The target is a type II toxin-antitoxin system VapC family toxin from Armatimonadota.

Target sequence: MILHLDTHTFLWFAWGDTRLPVATRNHITDPANTVCVSIVSLWEIALKSSPSKLTVELPLADFFTKNVDGNGFGVLPVTRAHLLAVHGLPFHHRDPLDRLLIAQSLSDSMTFVSGDAQIAAYGVPVLWQ

Starting minibinder: MSEREKARRVAEKALEALEEIMRAHAGAPEESRSLLKRIKRAILYFYEHPEVLESARELLEKIRAVRDKAPGVEELERKVEEALREVS

Here is the predicted structure of the unmutated complex.
């Protein structure tokens, strides 16, 4: 499978947080799976950590090197196709960043890894224990 | 030694061996290098969180599942087998 982690899933994996279910964690660590994180998720982390809304214990560059590059995660760019896809999404959810992540998963045929039950309404394949 | 301590120690030996293998295969095709990185992702996670393994032997079983798919994984398997014997 090609897995696309939402922002919370990526952070919980990086922190070893038990809010990430064991079965989900096993999918992320399975070498048969390719795992990606969106540049949008990295941008969200940068924005929230700047005003201390999100605590990152390392300098941000080191945090990304360790948790993105160190895990061999692919980084998804935002393309025009992704922007057109998000524009066409039904309005089930107000968070524009989450809508863009969902659009990337649909456009690129990835499985979205998120604990938000409302995501399935968009018709994207969702993985969560 | 507890199963958690055994698993961490075996994972540590696996990481050391894998880093040597990755250096030796720096010139390998992208697909092979990518798989080695994904194997490292798994082993590093188990080193940091050994409680997610039922036993230290589970790590060997996971490595065996990908043995034929990346260069050097057969050597990694042998190193993990050796580490398992040392902690038993």
């Amino acid at each position: 499978m090609i897995l696309h982690l939402d922002t919370h899933t990526f952070l919980w994996f990086a922190w070893g947080d038990t809010r990430l279910p064991v079965a989900t964690r096993n999918h992320i660590t399975d070498p048969a799976n390719t795992v990606c994180v969106s540049i949008v998720s990295l941008w969200e982390i940068a924005l929230k950590s700047s005003p201390s809304k999100l605590t990152v214990e390392l300098p941000l560059a080191d945090f990304f090197t360790k948790n993105v590059d160190g895990n061999g995660f692919g980084v998804l760019p935002v393309t025009r196709a992704h922007l057109l896809a998000v524009h066409g999404l039904p309005f089930h959810h107000r968070d524009p960043l989450d809508r863009l992540l969902i659009a990337q998963s649909l456009s690129d045929s990835m499985t979205f890894v998120s604990g938000d039950a409302q995501i399935a309404a968009y018709g994207v394949p969702v993985l969560w224990q | 030694m507890s199963e958690r301590e055994k698993a961490r120690r075996v994972a540590e030996k696996a990481l050391e061996a894998l880093e040597e293998i990755m250096r030796a295969h720096a010139g390998a095709p992208e697909e092979s290098r990518s798989l080695l990185k994904r194997i490292k992702r798994a082993i590093l996670y188990f080193y940091e969180h050994p409680e997610v393994l039922e036993s230290a032997r589970e790590l060997l079983e996971k490595i065996r599942a990908v043995r034929d798919k990346a260069p050097g994984v057969e050597e990694l398997e042998r190193k993990v087998e050796e580490a398992l014997r040392e902690v038993s």

All structures and binding effects described here are computed predictions, and none is a measurement.

## Mutant 1

Y45P+E48S+V66L alters two binder helices. In helix 2, Y45 lies against target F13, R25 and T29, hydrogen-bonding to R25, while E48 grazes target K66. Binder V66, in helix 3, rests on target P31.

These mutations sharply lower predicted affinity, and no reliable pose emerges. Proline may both distort the helix and forfeit the tyrosine's contacts.

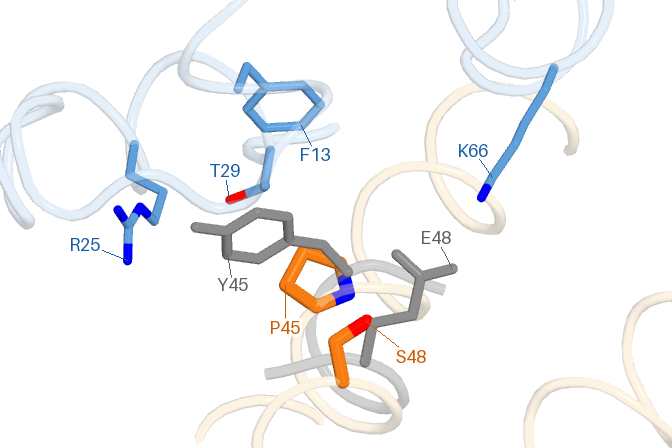
Y45P+E48S overlaid on the earlier pose near target F13, R25 and T29, with old side chains gray, new ones orange and target residues blue. Each close-up shows one of several predicted models, with close polar atoms joined by dashes; some don't hold up in repeat predictions, and the text doesn't count them.

## Mutant 2

I39L+R41F changes helix 2. I39 touches target P31; R41 hydrogen-bonds to the backbone of target I28, D30, N33 and N71.

The binder is expected to bind less well, and its placement becomes uncertain. Phenylalanine cannot supply those bonds, which may matter in this pose.

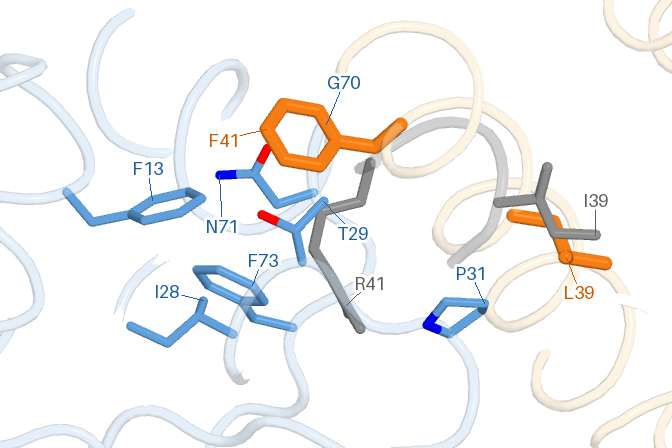
I39L+R41F near target F13, P31 and N71.

## Mutant 3

L35Y+R38H+E48L stays within helix 2. L35 and R38 lean on target P31, R38 also bonding to its backbone, and E48 skims target K66.

The predicted verdict is a badly impaired binder, lacking a dependable pose. Two new rings may fit poorly around P31 in this arrangement.

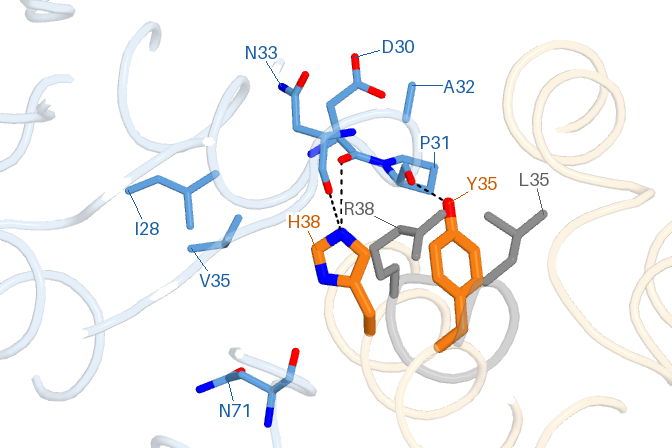
L35Y+R38H near target D30, P31 and N33.

## Mutant 4

R38Y+A42K replaces the arginine on target P31 and the helix 2 alanine on target T29.

In prediction, the mutant falls far behind the running best and finds no convincing pose. Losing arginine's backbone bond, or burying lysine's charge, could be responsible.

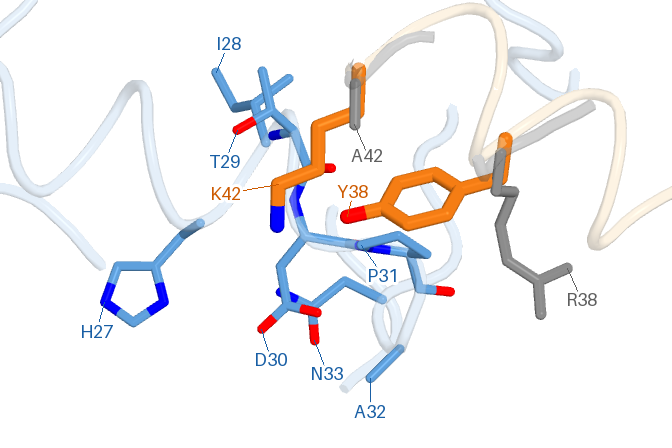
R38Y+A42K overlaid on the earlier pose near target T29 and P31.

## Mutant 5

I39R+R41N+Y45L affects I39's contact with target P31, R41's backbone bonds and Y45's contacts with target F13, R25 and T29.

Modelled binding is much looser, with no trustworthy pose. The shorter side chains at 41 and 45 may fail to reach their partners.

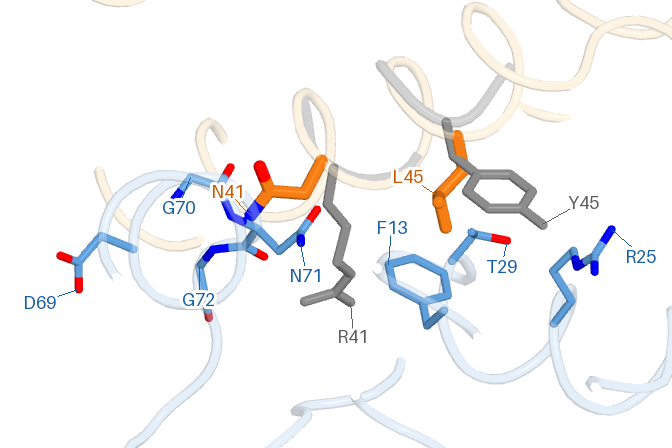
R41N+Y45L overlaid on the earlier pose near target F13, R25 and N71.

## Mutant 6

S34R+L35M changes neighbors in helix 2. S34 has no lasting target contact, and L35 sits on target P31.

The pair greatly raises predicted affinity and becomes the running best. R34 reaches target G72, M35 only brushes P31, and the binder shifts. Binder R38 leaves P31, gaining backbone bonds to target I28 and D30 and contact with target V35, while binder R41 loses its I28 bond. This reseating may explain the gain.

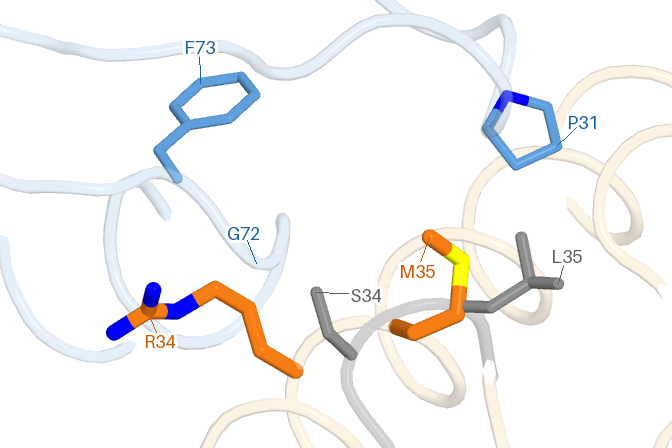
S34R+L35M near target P31, G72 and F73.

## Mutant 7

K37P+K62L replaces two lysines. K37, in helix 2, grazes target D69, G70 and G72; K62, in helix 3, forms a salt bridge with target D30.

The binder is expected to bind far worse, and its pose is unresolved. Proline probably disturbs the helix, and leucine cannot pair with aspartate.

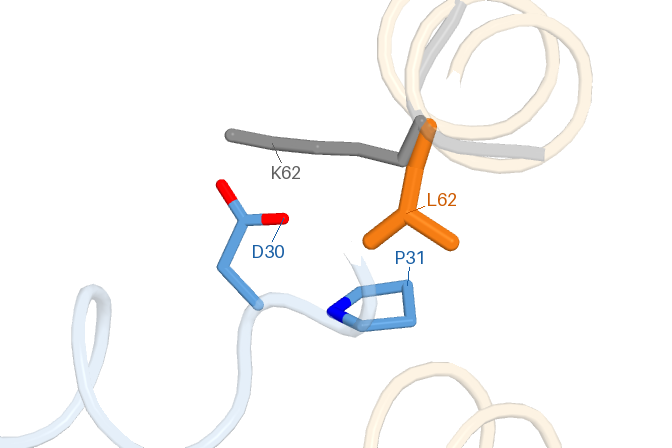
K62L overlaid on the earlier pose near target D30 and P31.

## Mutant 8

I39V+V66I trims one side chain and enlarges another. I39 just reaches target P31, and V66 covers target P31 and A32.

The computed verdict is a severely impaired binder. Both positions keep their contacts, though binder R38 loses a backbone bond to target N71 and K62 no longer nestles against target D30. These modest changes hardly explain so large a drop.

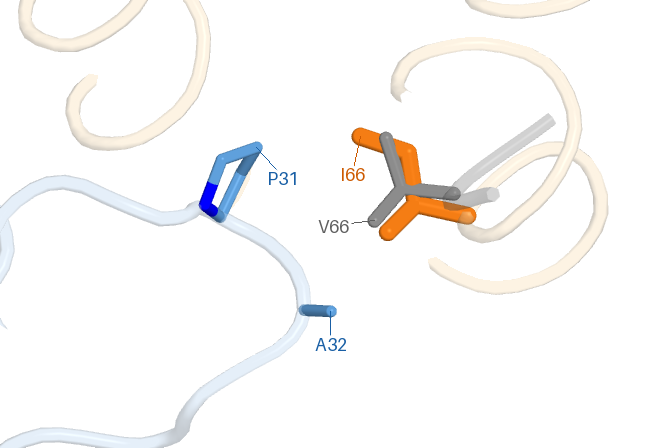
V66I beside target P31 and A32.

## Mutant 9

A42F+Y45R alters successive turns of helix 2. A42 now touches target P31, while Y45 spans target R25, N26 and T29 and hydrogen-bonds to N26.

The mutant is predicted to roughly match the running best, which stays. F42 retains P31, and R45 keeps the N26 bond despite nearby positive R25. Binder M35 settles onto P31, but R38 loses its I28 and D30 bonds. Gains and losses may cancel.

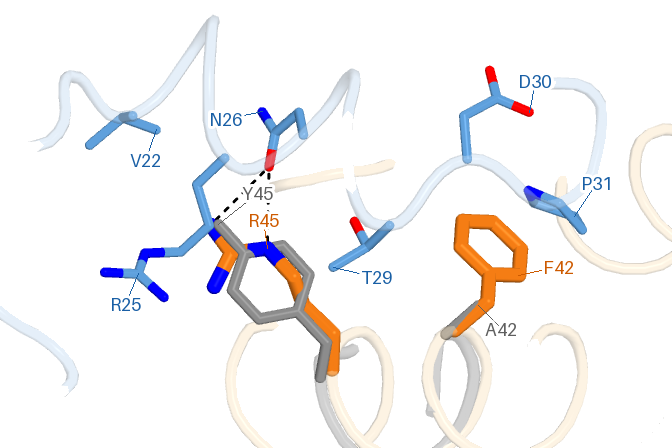
A42F+Y45R near target R25, N26 and P31.

## Mutant 10

R34Q+R41K+K62P replaces R34 on target G72, R41 bonded to target N71, and K62 paired with target D30.

Modelled binding is far weaker, with no credible pose. Proline removes the salt bridge and may bend helix 3, though its share is not isolated.

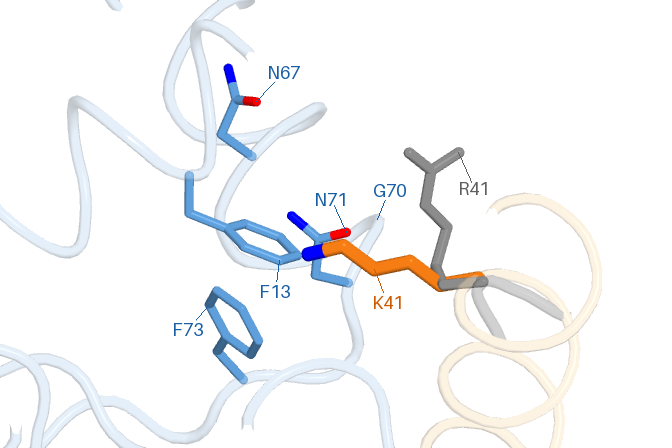
R41K overlaid on the earlier pose near target N71 and F73.

## Mutant 11

Y45K+V52I changes the tyrosine spanning target R25, N26 and T29, and a loop valine grazing N26.

Predicted affinity drops steeply. K45 keeps only T29, and I52 has no steady partner. Since arginine, which preserves the N26 bond, is tolerated in mutant 9, lost contacts seem a likelier cause than charge alone.

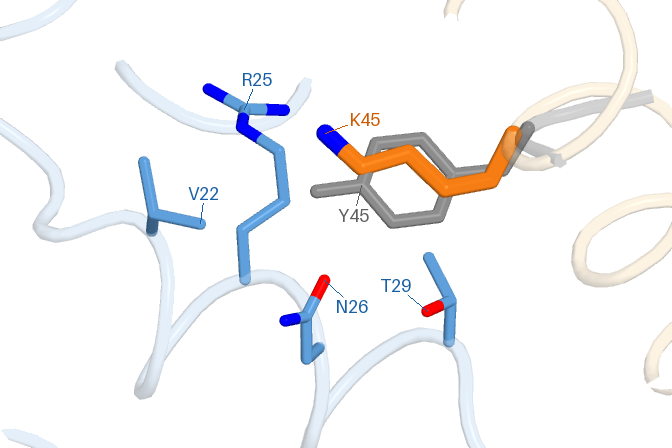
Y45K near target R25, N26 and T29.

## Mutant 12

M35V+K62R alters M35, lightly touching target P31, and K62, paired with target D30.

The binder is expected to bind worse. Neither new residue holds a target contact. Binder K37 gains a backbone bond to target D69, but R38 loses its N71 bond. Positive charge at 62 apparently does not guarantee the salt bridge.

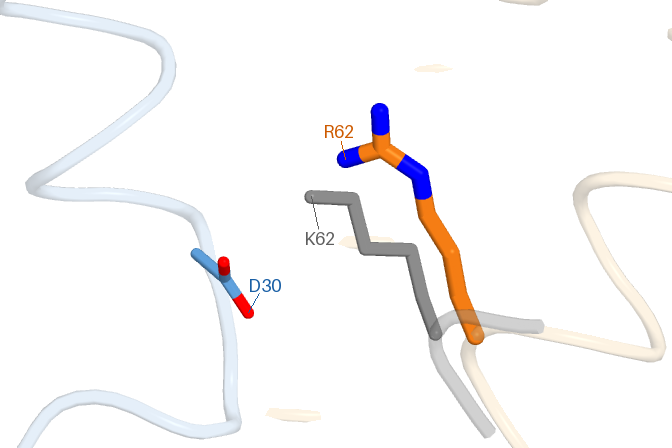
K62R near target D30.

## Mutant 13

R38L+K62A removes R38, bonded to the backbone of target I28, D30, N33 and N71, along with K62's salt bridge.

The predicted verdict is a greatly impaired binder with no settled pose. Neither replacement side chain can hydrogen-bond, so two anchors probably go together.

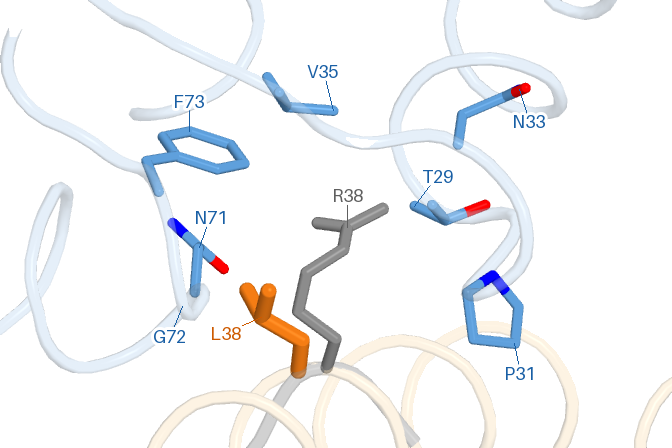
R38L overlaid on the earlier pose near target N33, V35 and N71.

## Mutant 14

R41L+F46R changes helix 2, where R41 touches and bonds to target N71 and F46 has no regular partner.

The mutant is predicted to outbind the running best and replaces it. L41 fits against target F13, T29, N71 and F73, and R46 hydrogen-bonds to T29. Binder K37 also gains a backbone bond to target D69. With R38 now serving the backbone sites, position 41 seems free to cover the aromatic patch, although either mutation could drive the gain.

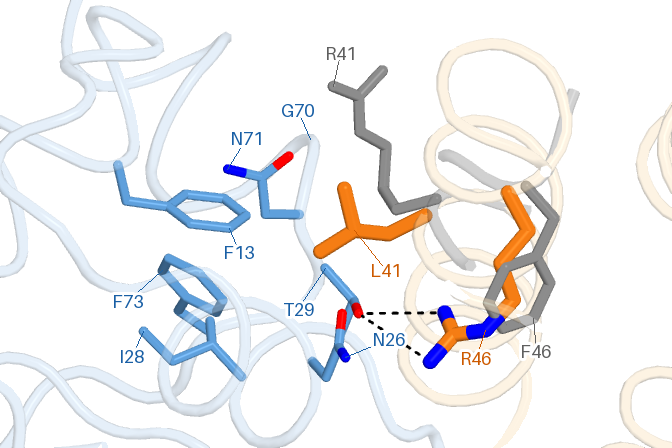
R41L+F46R near target F13, T29 and F73.

## Mutant 15

K37Q+R38K replaces K37, bonded to target D69's backbone, and R38, bonded to the backbone of target I28, D30 and N33.

Modelled binding is much looser. Q37 merely rests on target G70, while K38 bonds to the P31 and N33 backbone. Losing the D69 and I28 bonds plausibly weakens the hold.

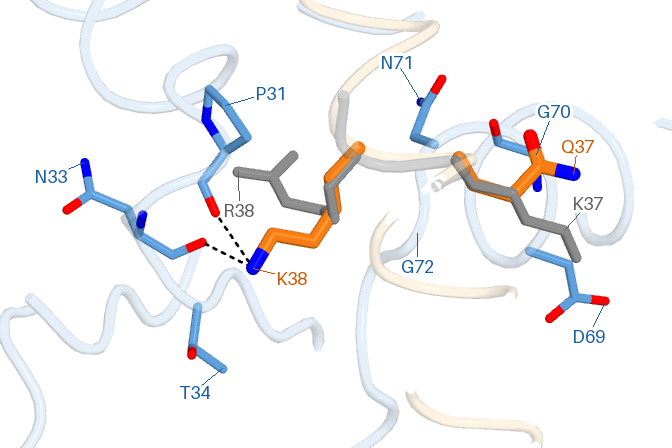
K37Q+R38K near target P31, N33 and G70.

## Mutant 16

L41R+Y45F changes the leucine on target F13, T29, N71 and F73, and the tyrosine bonded to target N26.

Predicted affinity falls sharply. F45 keeps R25 and T29 but lacks the hydroxyl for N26. R41 abandons F13 and bonds to the I28 and N71 backbone, while binder R38 loses I28 and D30. The two arginines may compete.

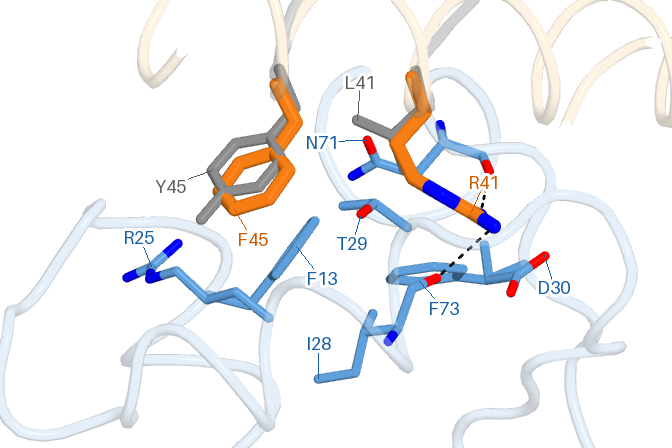
L41R+Y45F near target F13, R25 and I28.

## Mutant 17

R38E+R46E reverses two charges. R38 bonds to the target backbone, and R46 to target T29.

The binder is expected to bind far worse and has no well-defined pose. Glutamate cannot donate hydrogen bonds to carbonyls, and target D30 may repel it.

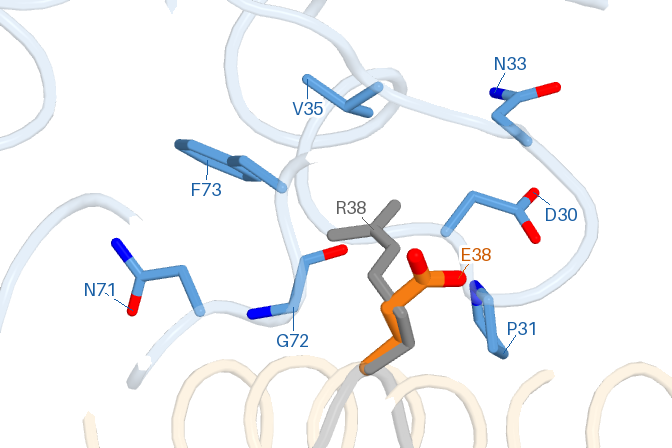
R38E overlaid on the earlier pose near target D30 and N33.

## Mutant 18

R34E+K37A+L41P alters R34 on target G72, K37 bonded to target D69, and L41 on the aromatic patch.

The computed verdict is a heavily impaired binder. E34 and A37 only skim the target, P41 misses F13 and F73, and binder Y45 loses its N26 bond. Thinner packing and a strained helix are likely contributors.

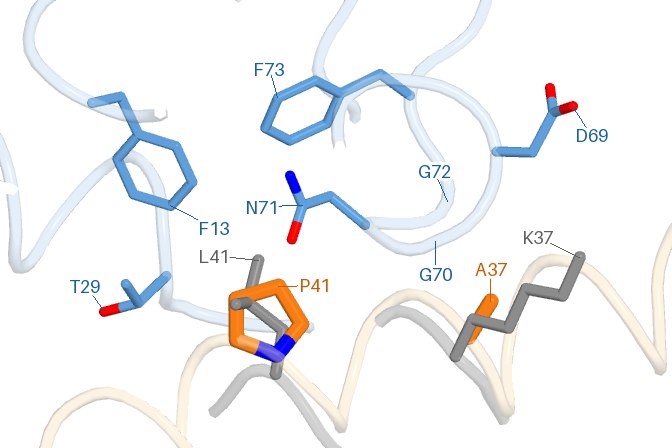
K37A+L41P near target F13, D69 and F73.

## Mutant 19

E31S+K37R+R38H changes helix 2. E31 makes no steady contact, K37 bonds to target D69's backbone, and R38 to that of I28, D30 and N33.

The mutant is predicted to outbind the running best and takes its place. S31 remains free, R37 keeps the D69 bond and adds packing, and H38 retains I28 and N33 while touching G72 and F73. Binder K69 gains a backbone bond to target A32. Histidine, also present in mutant 3, may suit the shifted pose, though no mutant isolates it.

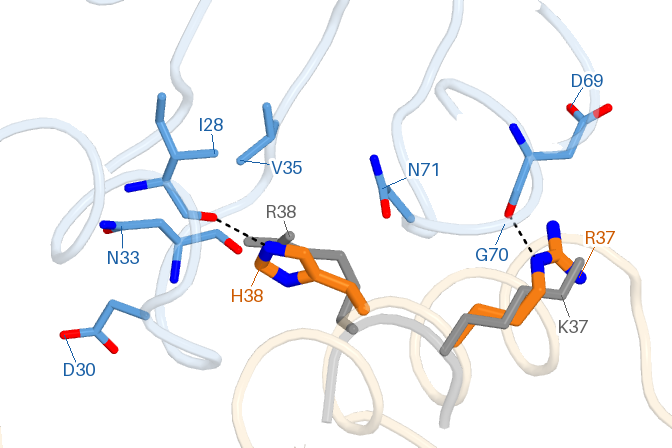
K37R+R38H near target I28, N33 and D69.

## What the target wants

The best design overall is mutant 19, carrying E31S+S34R+L35M+K37R+R38H+R41L+F46R. It is predicted to bind far better than the start, with a confidently modelled interface.

Final sequence: MSEREKARRVAEKALEALEEIMRAHAGAPESSRRMLRHIKLAILYRYEHPEVLESARELLEKIRAVRDKAPGVEELERKVEEALREVS

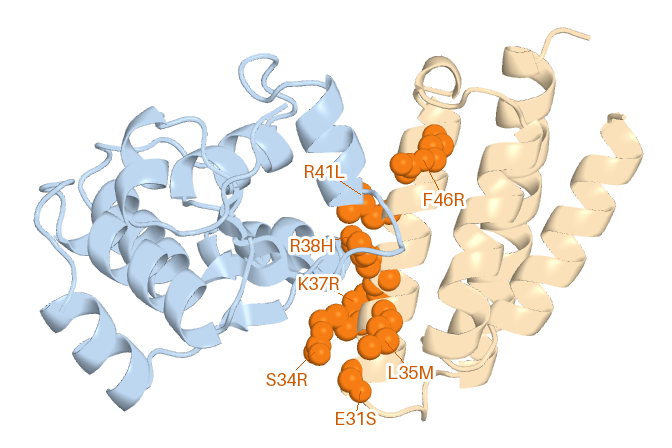
The final complex, with the target pale blue, the binder pale orange and side chains differing from the start as orange spheres.

Along binder helix 2, the predictions favor arginine at 34 over target G72 and F73, a long basic residue at 37 for D69, and histidine or arginine at 38 to bond with the I28 and N33 backbone. They favor leucine at 41 against target F13 and F73, a side chain such as tyrosine at 45 that spans R25 and T29 while bonding to N26, and arginine at 46 for T29. In helix 3, they favor lysine at 62 for target D30, valine at 66 on P31 and A32, and lysine at 69 for the A32 backbone.

Because every mutant combines changes, these preferences are inferences. The predictions disfavor prolines within the helices, acidic residues at 34, 38 and 46, and replacements that give up the D30 salt bridge or the backbone bonds from position 38.